# Designing a minibinder for 3-dehydroquinate dehydratase

The target is 3-dehydroquinate dehydratase from Thalassospira.

Target sequence: MKFAFIPVQERGQVDRLLENVARRLIAEGANLAGVVQVNAEREGARHCDMLVQVLPNGAQFDISQKLGNESRGCRLDVAALEEAVAAVGVSLENRPDIDLLVINKFGKHEAQGRGFRDLIAQMLMRDVPVLLGVNPLNRAAFDAFSGGEATELAADEDSIYFWCNEYRLQAV

Starting binder: MRRNKPFTAEKAIRYLKENYGYEPSEEFYRKLKKAKEEGLFQAYILLRRFIREKVGVNIAEVYR

Predicted starting complex, target first:
């Protein structure tokens, strides 16, 4: 099972790494699916913009809550997240050969059995490689989900890229 | 080109019996039942590990 995660230590760091690696792989002709966070910032804005884009060039979804003056800090818009999940699901129906699924993170919603959790599982059971970020707060839930079968990667673009591309090089 | 068939625990167990003559224990069947209650993926992980440990093959070979 080719499954890897990157521990999220700083806001935006892993999101930027995943976006950069995904763009490199797509530019090289890899057939990617999933989502990356495209406007991640290293320092938090008050609303913590969480804009995800369906790979390779699909729709964008704002999965952060926008609840007027009552909304403060980083809160997930669960309905918007589920819309992004559905969009990824639809995109997969028209693409028979996926090289890699990238999910921006295994978060609280996935820890609760929702969001991308089932899609991640389905792709892994179909022998599609999966790469995602894991926040330390959700690490225990992620370890239970993965059964300890996921590889930890350093937050280093070249290390992540090498892992993603390893079997593509062998197929040439 | 991936032509992945849906995972079923029954197919994986049949594969072990038919190709290796291996019958899982009652303890394993209890673990499998508990894993299925958690979800299909949890059953998949258990069977993947079991097949690798007992006969040394990747579970993907079961679903070719």
């Amino acid at each position: 099972m080719k499954f890897a995660f990157i521990p999220v230590q700083e806001r935006g760091q892993v999101d930027r790494l995943l976006e950069n690696v995904a763009r490199r792989l797509i530019a090289e002709g890899a057939n990617l699916a999933g989502v990356v966070q495209v406007n991640a910032e290293r320092e938090g804005a008050r609303h913590c913009d969480m804009l995800v884009q369906v790979l390779p060039n699909g729709a964008q979804f704002d999965i952060s809550q926008k609840l007027g003056n009552e909304s403060r800090g980083c809160r997930l818009d669960v309905a918007a997240l589920e819309e992004a999940v559905a969009a990824v699901g639809v995109s997969l129906e028209n693409r028979p050969d996926i090289d890699l699924l990238v999910i921006n993170k295994f978060g609280k919603h996935e820890a609760q059995g929702r969001g991308f959790r089932d899609l991640i599982a389905q792709m892994l059971m179909r022998d599609v490689p999966v790469l995602l970020g894991v926040n330390p707060l959700n690490r225990a839930a992620f370890d239970a989900f993965s059964g300890g079968e996921a590889t930890e990667l350093a937050a280093d673009e070249d290390s992540i890229y090498f892992w993603c591309n390893e079997y593509r090089l062998q197929a040439v | 080109m991936r032509r992945n068939k849906p995972f079923t625990a029954e197919k994986a167990i049949r594969y072990l019996k038919e190709n290796y003559g291996y019958e899982p224990s009652e303890e394993f069947y209890r673990k499998l039942k508990k894993a299925k209650e958690e979800g299909l993926f949890q059953a998949y992980i258990l069977l993947r590990r079991f097949i690798r440990e007992k006969v040394g093959v990747n579970i993907a070979e079961v679903y070719r």

All structures and outcomes described here are predicted by computation rather than measured in a laboratory.

Round 1. The starting binder receives R3V, N4T and K31E. Its loop residue Asn4 rests against target Arg126, while Arg3 and Lys31 have no lasting contacts. The variant is superior by the score and becomes the incumbent, the design on which further mutations are made. Val3 takes over the Arg126 contact from position 4, and binder Ala60 now meets target Asp127. Valine may suit the arginine's hydrocarbon stem, though no mutation is tested alone.

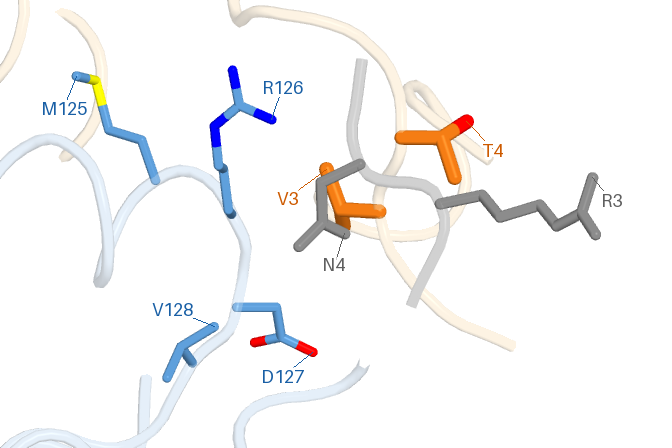
R3V and N4T near target Met125, Arg126, Asp127 and Val128, with old side chains gray, new ones orange and target residues blue. These views use one predicted model apiece and draw its polar contacts as dashes; some don't hold up in repeat predictions, and the text doesn't count them.

Round 2. R2A, Y44V and R49E alter three contacts: Arg2 pairs with target Asp97, Tyr44 lies against target Met125, and Arg49 bonds to target Glu149 and the Gly147 backbone. By the score, the result is far inferior. No reliable binding arrangement emerges. Glu49 might repel target Glu149, but the other losses could matter as much.

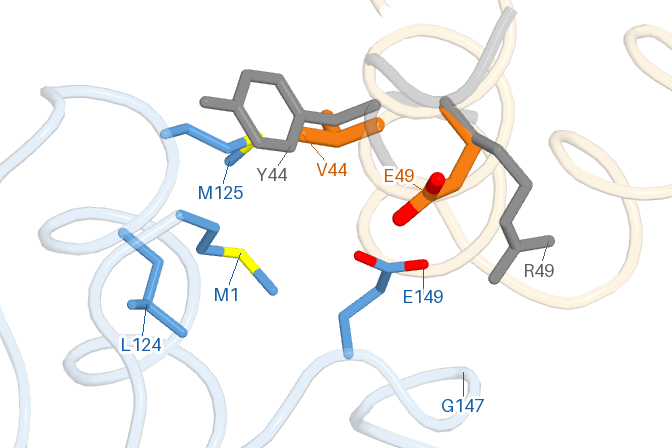
Y44V and R49E, overlaid on the incumbent's pose, near target Met125, Gly147 and Glu149.

Round 3. R52N replaces an arginine salt-bridged to target Glu149, and A60Y enlarges the alanine touching target Asp127. This pair is inferior by the score. Tyr60 hydrogen-bonds to target Asp127 and the Leu124 backbone, but Asn52 has no partner and binder Ile45 leaves target Ser146. The new bonds apparently fail to repay those losses.

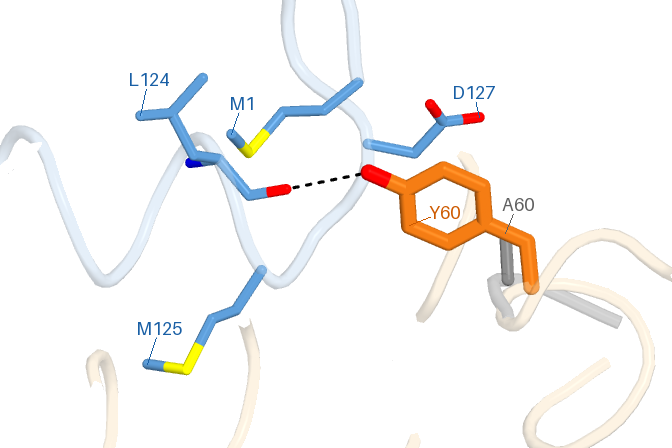
A60Y beside target Leu124 and Asp127.

Round 4. R2A and V3A trim the loop residues that contact target Asp97 and Arg126, respectively. The score rates this variant inferior to the incumbent. Neither alanine keeps hold of the target, probably because a methyl group offers neither arginine's charge nor valine's reach.

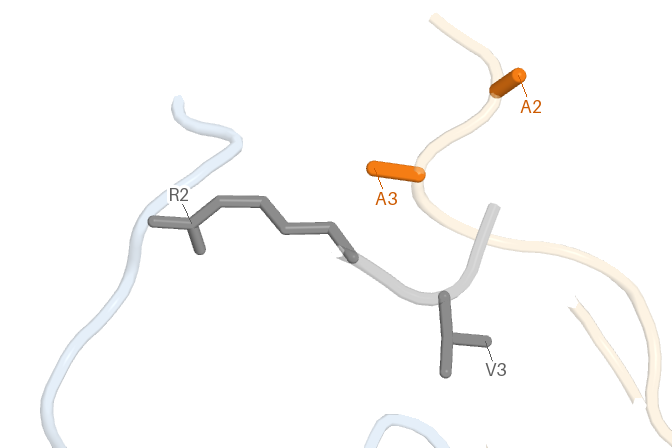
R2A and V3A, with the incumbent overlaid on the variant's pose.

Round 5. F41V and Y44K both fall in helix 3. Phe41 nestles among target Met1, Ala121, Leu124, Met125 and Phe145, and Tyr44 also touches that Met125. The variant proves far inferior by the score and cannot be placed with confidence. A smaller side chain and a charged one likely cover this hydrophobic patch poorly.

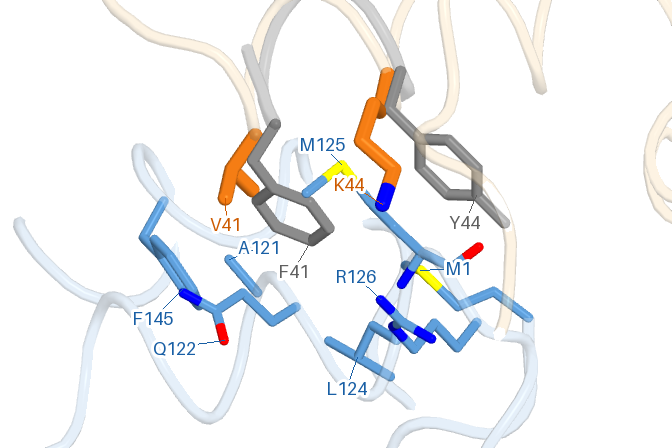
F41V and Y44K, overlaid on the incumbent's pose, near target Leu124, Met125 and Phe145.

Round 6. F7W, R48M and R52Y change the binder residues that meet target Met125, Met1 and Glu149, respectively. Together they are far inferior by the score. The complex is too uncertain for its contacts to be read, so crowding by tryptophan and loss of the Arg52 salt bridge remain only possible causes.

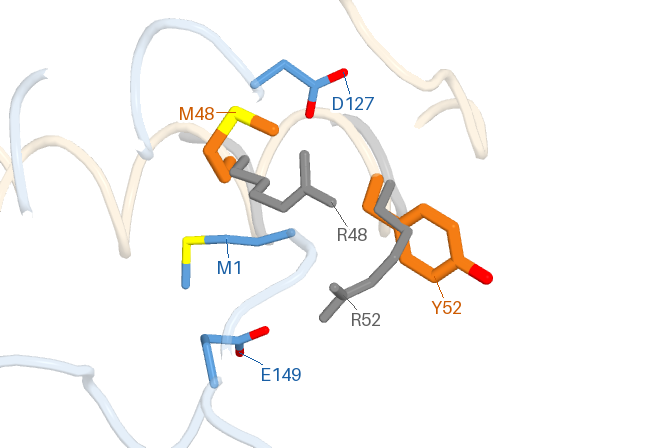
R48M and R52Y, overlaid on the incumbent's pose, near target Met1, Asp127 and Glu149.

Round 7. The mutations are F7N, L40Y and R49K. Phe7 and Leu40 both touch target Met125, while Arg49 engages target Gly147 and Glu149. The outcome is inferior by the score. The binder shifts, and Tyr40 hydrogen-bonds to target Asp118 while touching Ala121 and Met125. Lys49 keeps the salt bridge but not the backbone bond, Asn7 loses contact, and binder Val3 leaves target Arg126. These losses plausibly outweigh the tyrosine's gains.

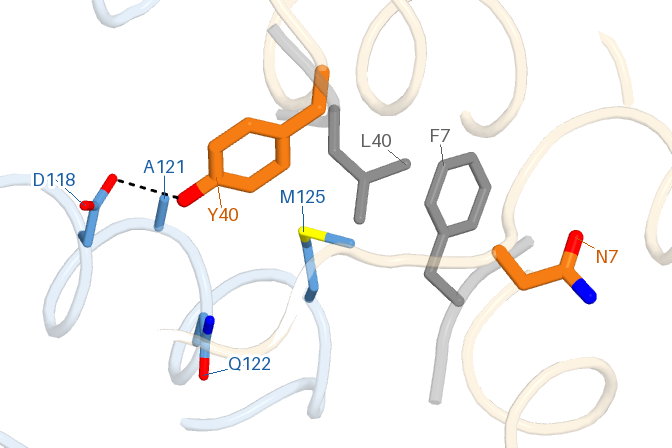
L40Y and F7N near target Asp118, Ala121 and Met125.

Round 8. Y44I alone replaces the helix 3 tyrosine lying against target Met125. This single mutation leaves the design far inferior by the score, with no dependable placement. Since isoleucine is hydrophobic too, the site seems to need something more specific, perhaps tyrosine's reach or flat ring. The same loss may contribute in rounds 2 and 5.

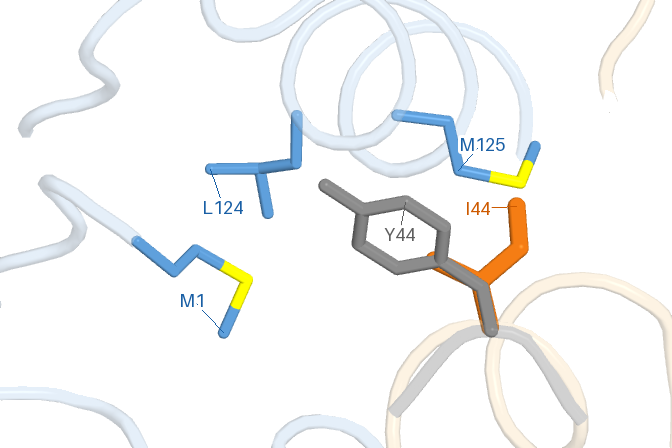
Y44I, overlaid on the incumbent's pose, near target Met1, Leu124 and Met125.

Round 9. L40A and Y44F alter two neighbors of target Met125, while R52V replaces a partner of target Glu149. By the score the combination is far inferior, and its binding geometry is unresolved. Keeping a ring at position 44 is insufficient here, but the accompanying mutations obscure whether tyrosine's hydroxyl matters.

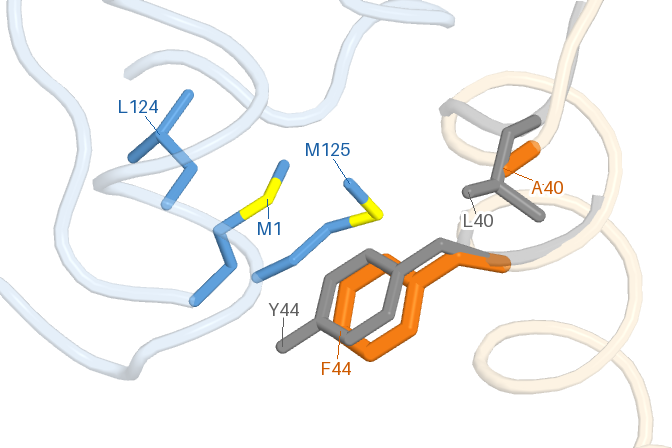
Y44F and L40A near target Met1, Leu124 and Met125.

Round 10. F41L, Y44K and R49Y change two aromatics on the hydrophobic patch around target Met125 and the arginine holding target Gly147 and Glu149. The variant is far inferior by the score. It docks differently: Leu41 meets target Asp99 and Asn165, Lys44 pairs with that aspartate, and Tyr49 has no stable partner. The move suggests that the original site no longer suits the binder.

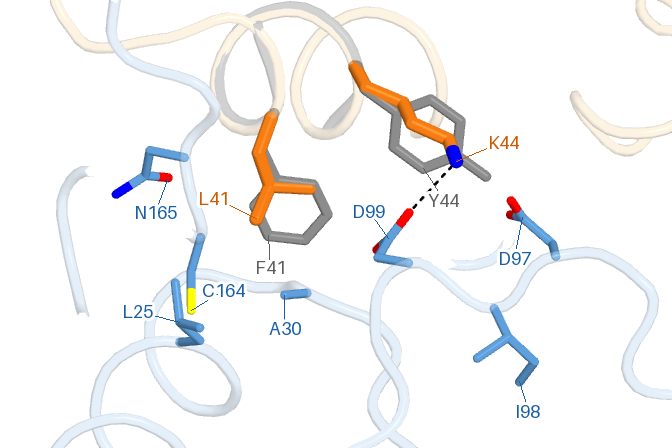
F41L and Y44K near target Asp99 and Asn165, with the incumbent overlaid on the variant's pose.

Round 11. K34E changes a helix 2 lysine with no lasting target contact, and L40K replaces a leucine touching target Met125. The score marks the pair as far inferior. Neither new residue engages the target, and binder Val3 and Ala60 lose their contacts too. Lysine probably suits the methionine poorly, although an indirect effect of K34E remains possible.

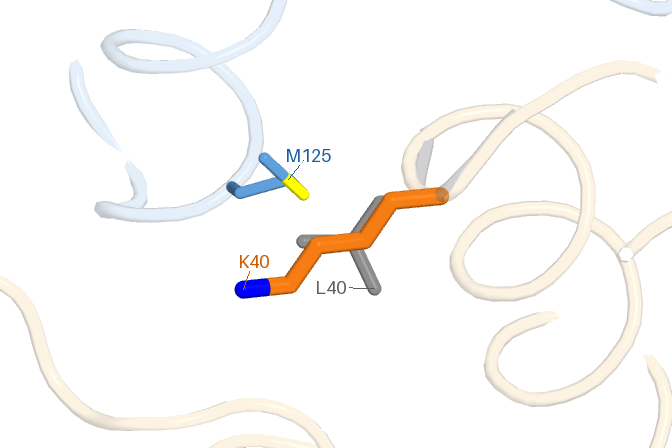
L40K beside target Met125.

Round 12. Next come R2L, F41W and Q42I. Arg2 pairs with target Asp97, Phe41 occupies the hydrophobic patch, and Gln42 grazes target Ala144 and Phe145. Far inferior by the score, this variant yields no trustworthy complex. Tryptophan may be too bulky for the patch, but its effect is not isolated.

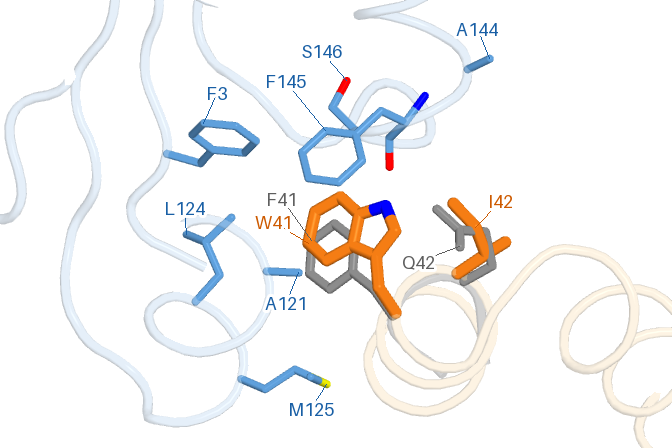
F41W and Q42I, overlaid on the incumbent's pose, near target Leu124, Ala144 and Phe145.

Round 13. F41L now appears alone, replacing the ring in the target's hydrophobic patch. It is inferior by the score. Leu41 still reaches target Ala121, Leu124 and Phe145 but misses Met1 and Met125. Binder Ile45 trades target Ser146 for Met1 and Glu149, and binder Arg52 loses its salt bridge. Leucine appears to have suitable chemistry but too little span.

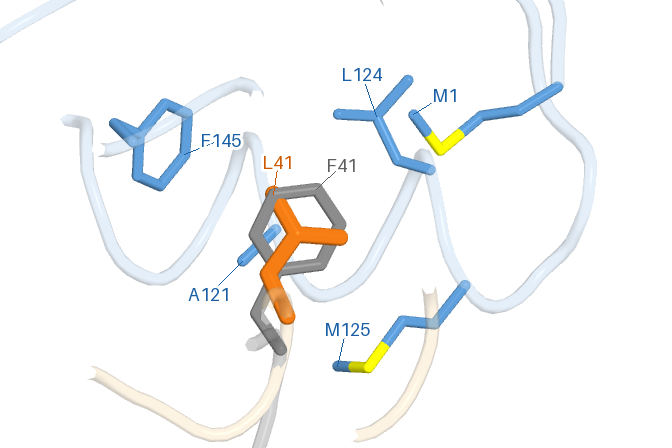
F41L among target Met1, Ala121, Leu124, Met125 and Phe145.

Round 14. N58D changes a loop asparagine that brushes target Asp127, and Y63F changes a helix 4 tyrosine with no persistent contact. The variant is superior by the score, so both mutations enter the incumbent. Asp58 puts a negative charge near target Asp127, normally unfavorable, and Phe63 gains no contact. The contacts do not explain this gain.

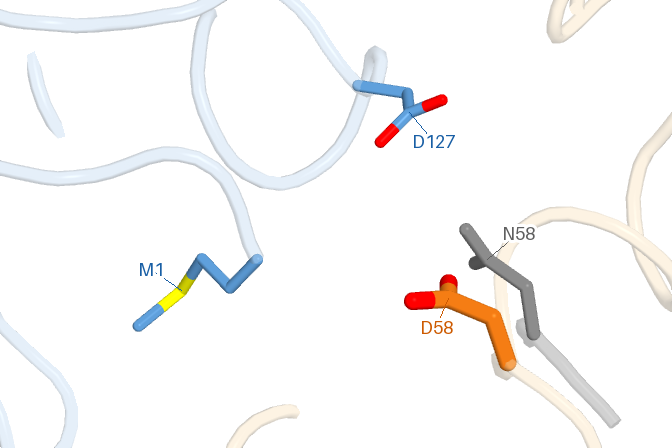
N58D near target Met1 and Asp127.

Round 15. V3R restores the starting arginine where valine touches target Arg126, and R52L replaces an arginine paired with target Glu149. The result is far inferior by the score. The binder shifts, neither new side chain holds a contact, and its Ile45 leaves target Ser146. Repulsion between arginines and the missing salt bridge could both contribute.

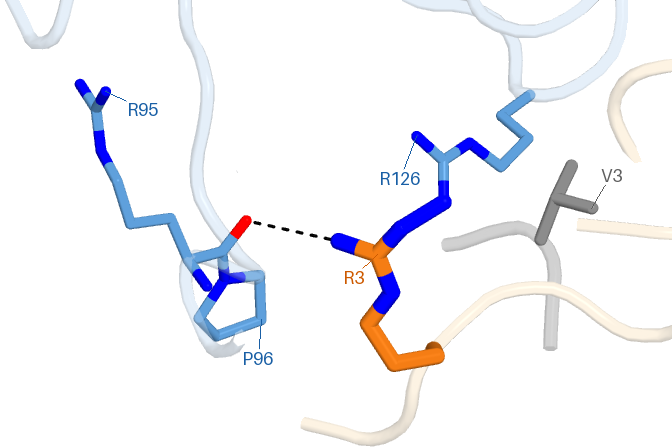
V3R near target Arg95, Pro96 and Arg126, with the incumbent overlaid on the variant's pose.

Round 16. F7L exchanges the loop phenylalanine resting on target Met125. On its own, it makes the design far inferior by the score, and no convincing placement is found. Aromatic rings often pack well against methionine sulfur, which may matter here. Yet the Asn7 variant of round 7 suffers less without that ring, perhaps because its Tyr40 supplies another.

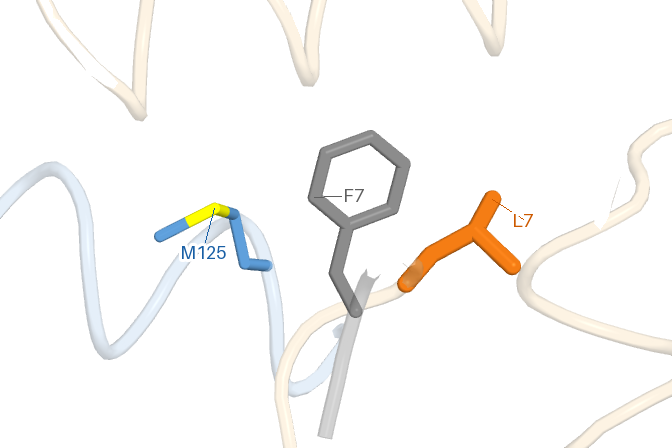
F7L, overlaid on the incumbent's pose, beside target Met125.

Round 17. R48Y replaces a helix 3 arginine that touches target Met1 and forms a salt bridge with target Glu149. The score finds it superior, making this the incumbent. Tyr48 lies against both residues and hydrogen-bonds to the Met1 backbone, while binder Arg49 adds packing against target Gly147. With binder Arg49 and Arg52 still pairing with the glutamate, a ring and hydroxyl seem more useful than a third charge.

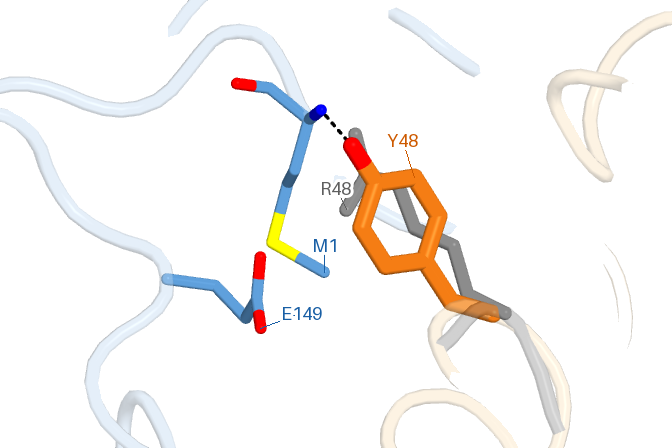
R48Y between target Met1 and Glu149.

The best design comes from round 17 and carries R3V, N4T, K31E, R48Y, N58D and Y63F. It is far superior to the start by the score, and its interface is predicted with confidence.

Final binder: MRVTKPFTAEKAIRYLKENYGYEPSEEFYRELKKAKEEGLFQAYILLYRFIREKVGVDIAEVFR

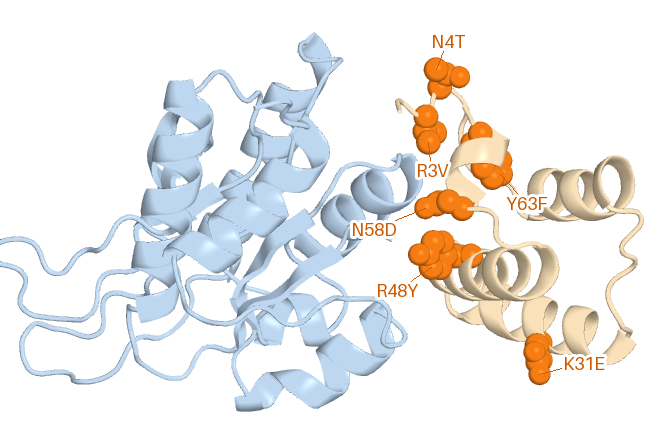
The final complex, with the target pale blue, the binder pale orange and side chains that differ from the start as orange spheres.

The predictions favor a binder that surrounds target Met125 with hydrophobic side chains: Phe7 from the loop, and Leu40, Phe41 and Tyr44 from helix 3. The three aromatics have the firmest support, since each fares better than a lone aliphatic replacement. Further along that helix, the predictions favor Tyr48 against target Met1 and, on evidence from combined mutations, arginines at 49 and 52 facing target Glu149. The binder's Arg2 and Val3 appear to add useful contacts with target Asp97 and Arg126.

For predicted binding, avoid trading those aromatic rings for branched side chains. Less certainly, avoid placing lysine against the hydrophobic patch, enlarging binder Phe7 or Phe41 to tryptophan, or removing the positive charges at binder positions 2, 49 and 52.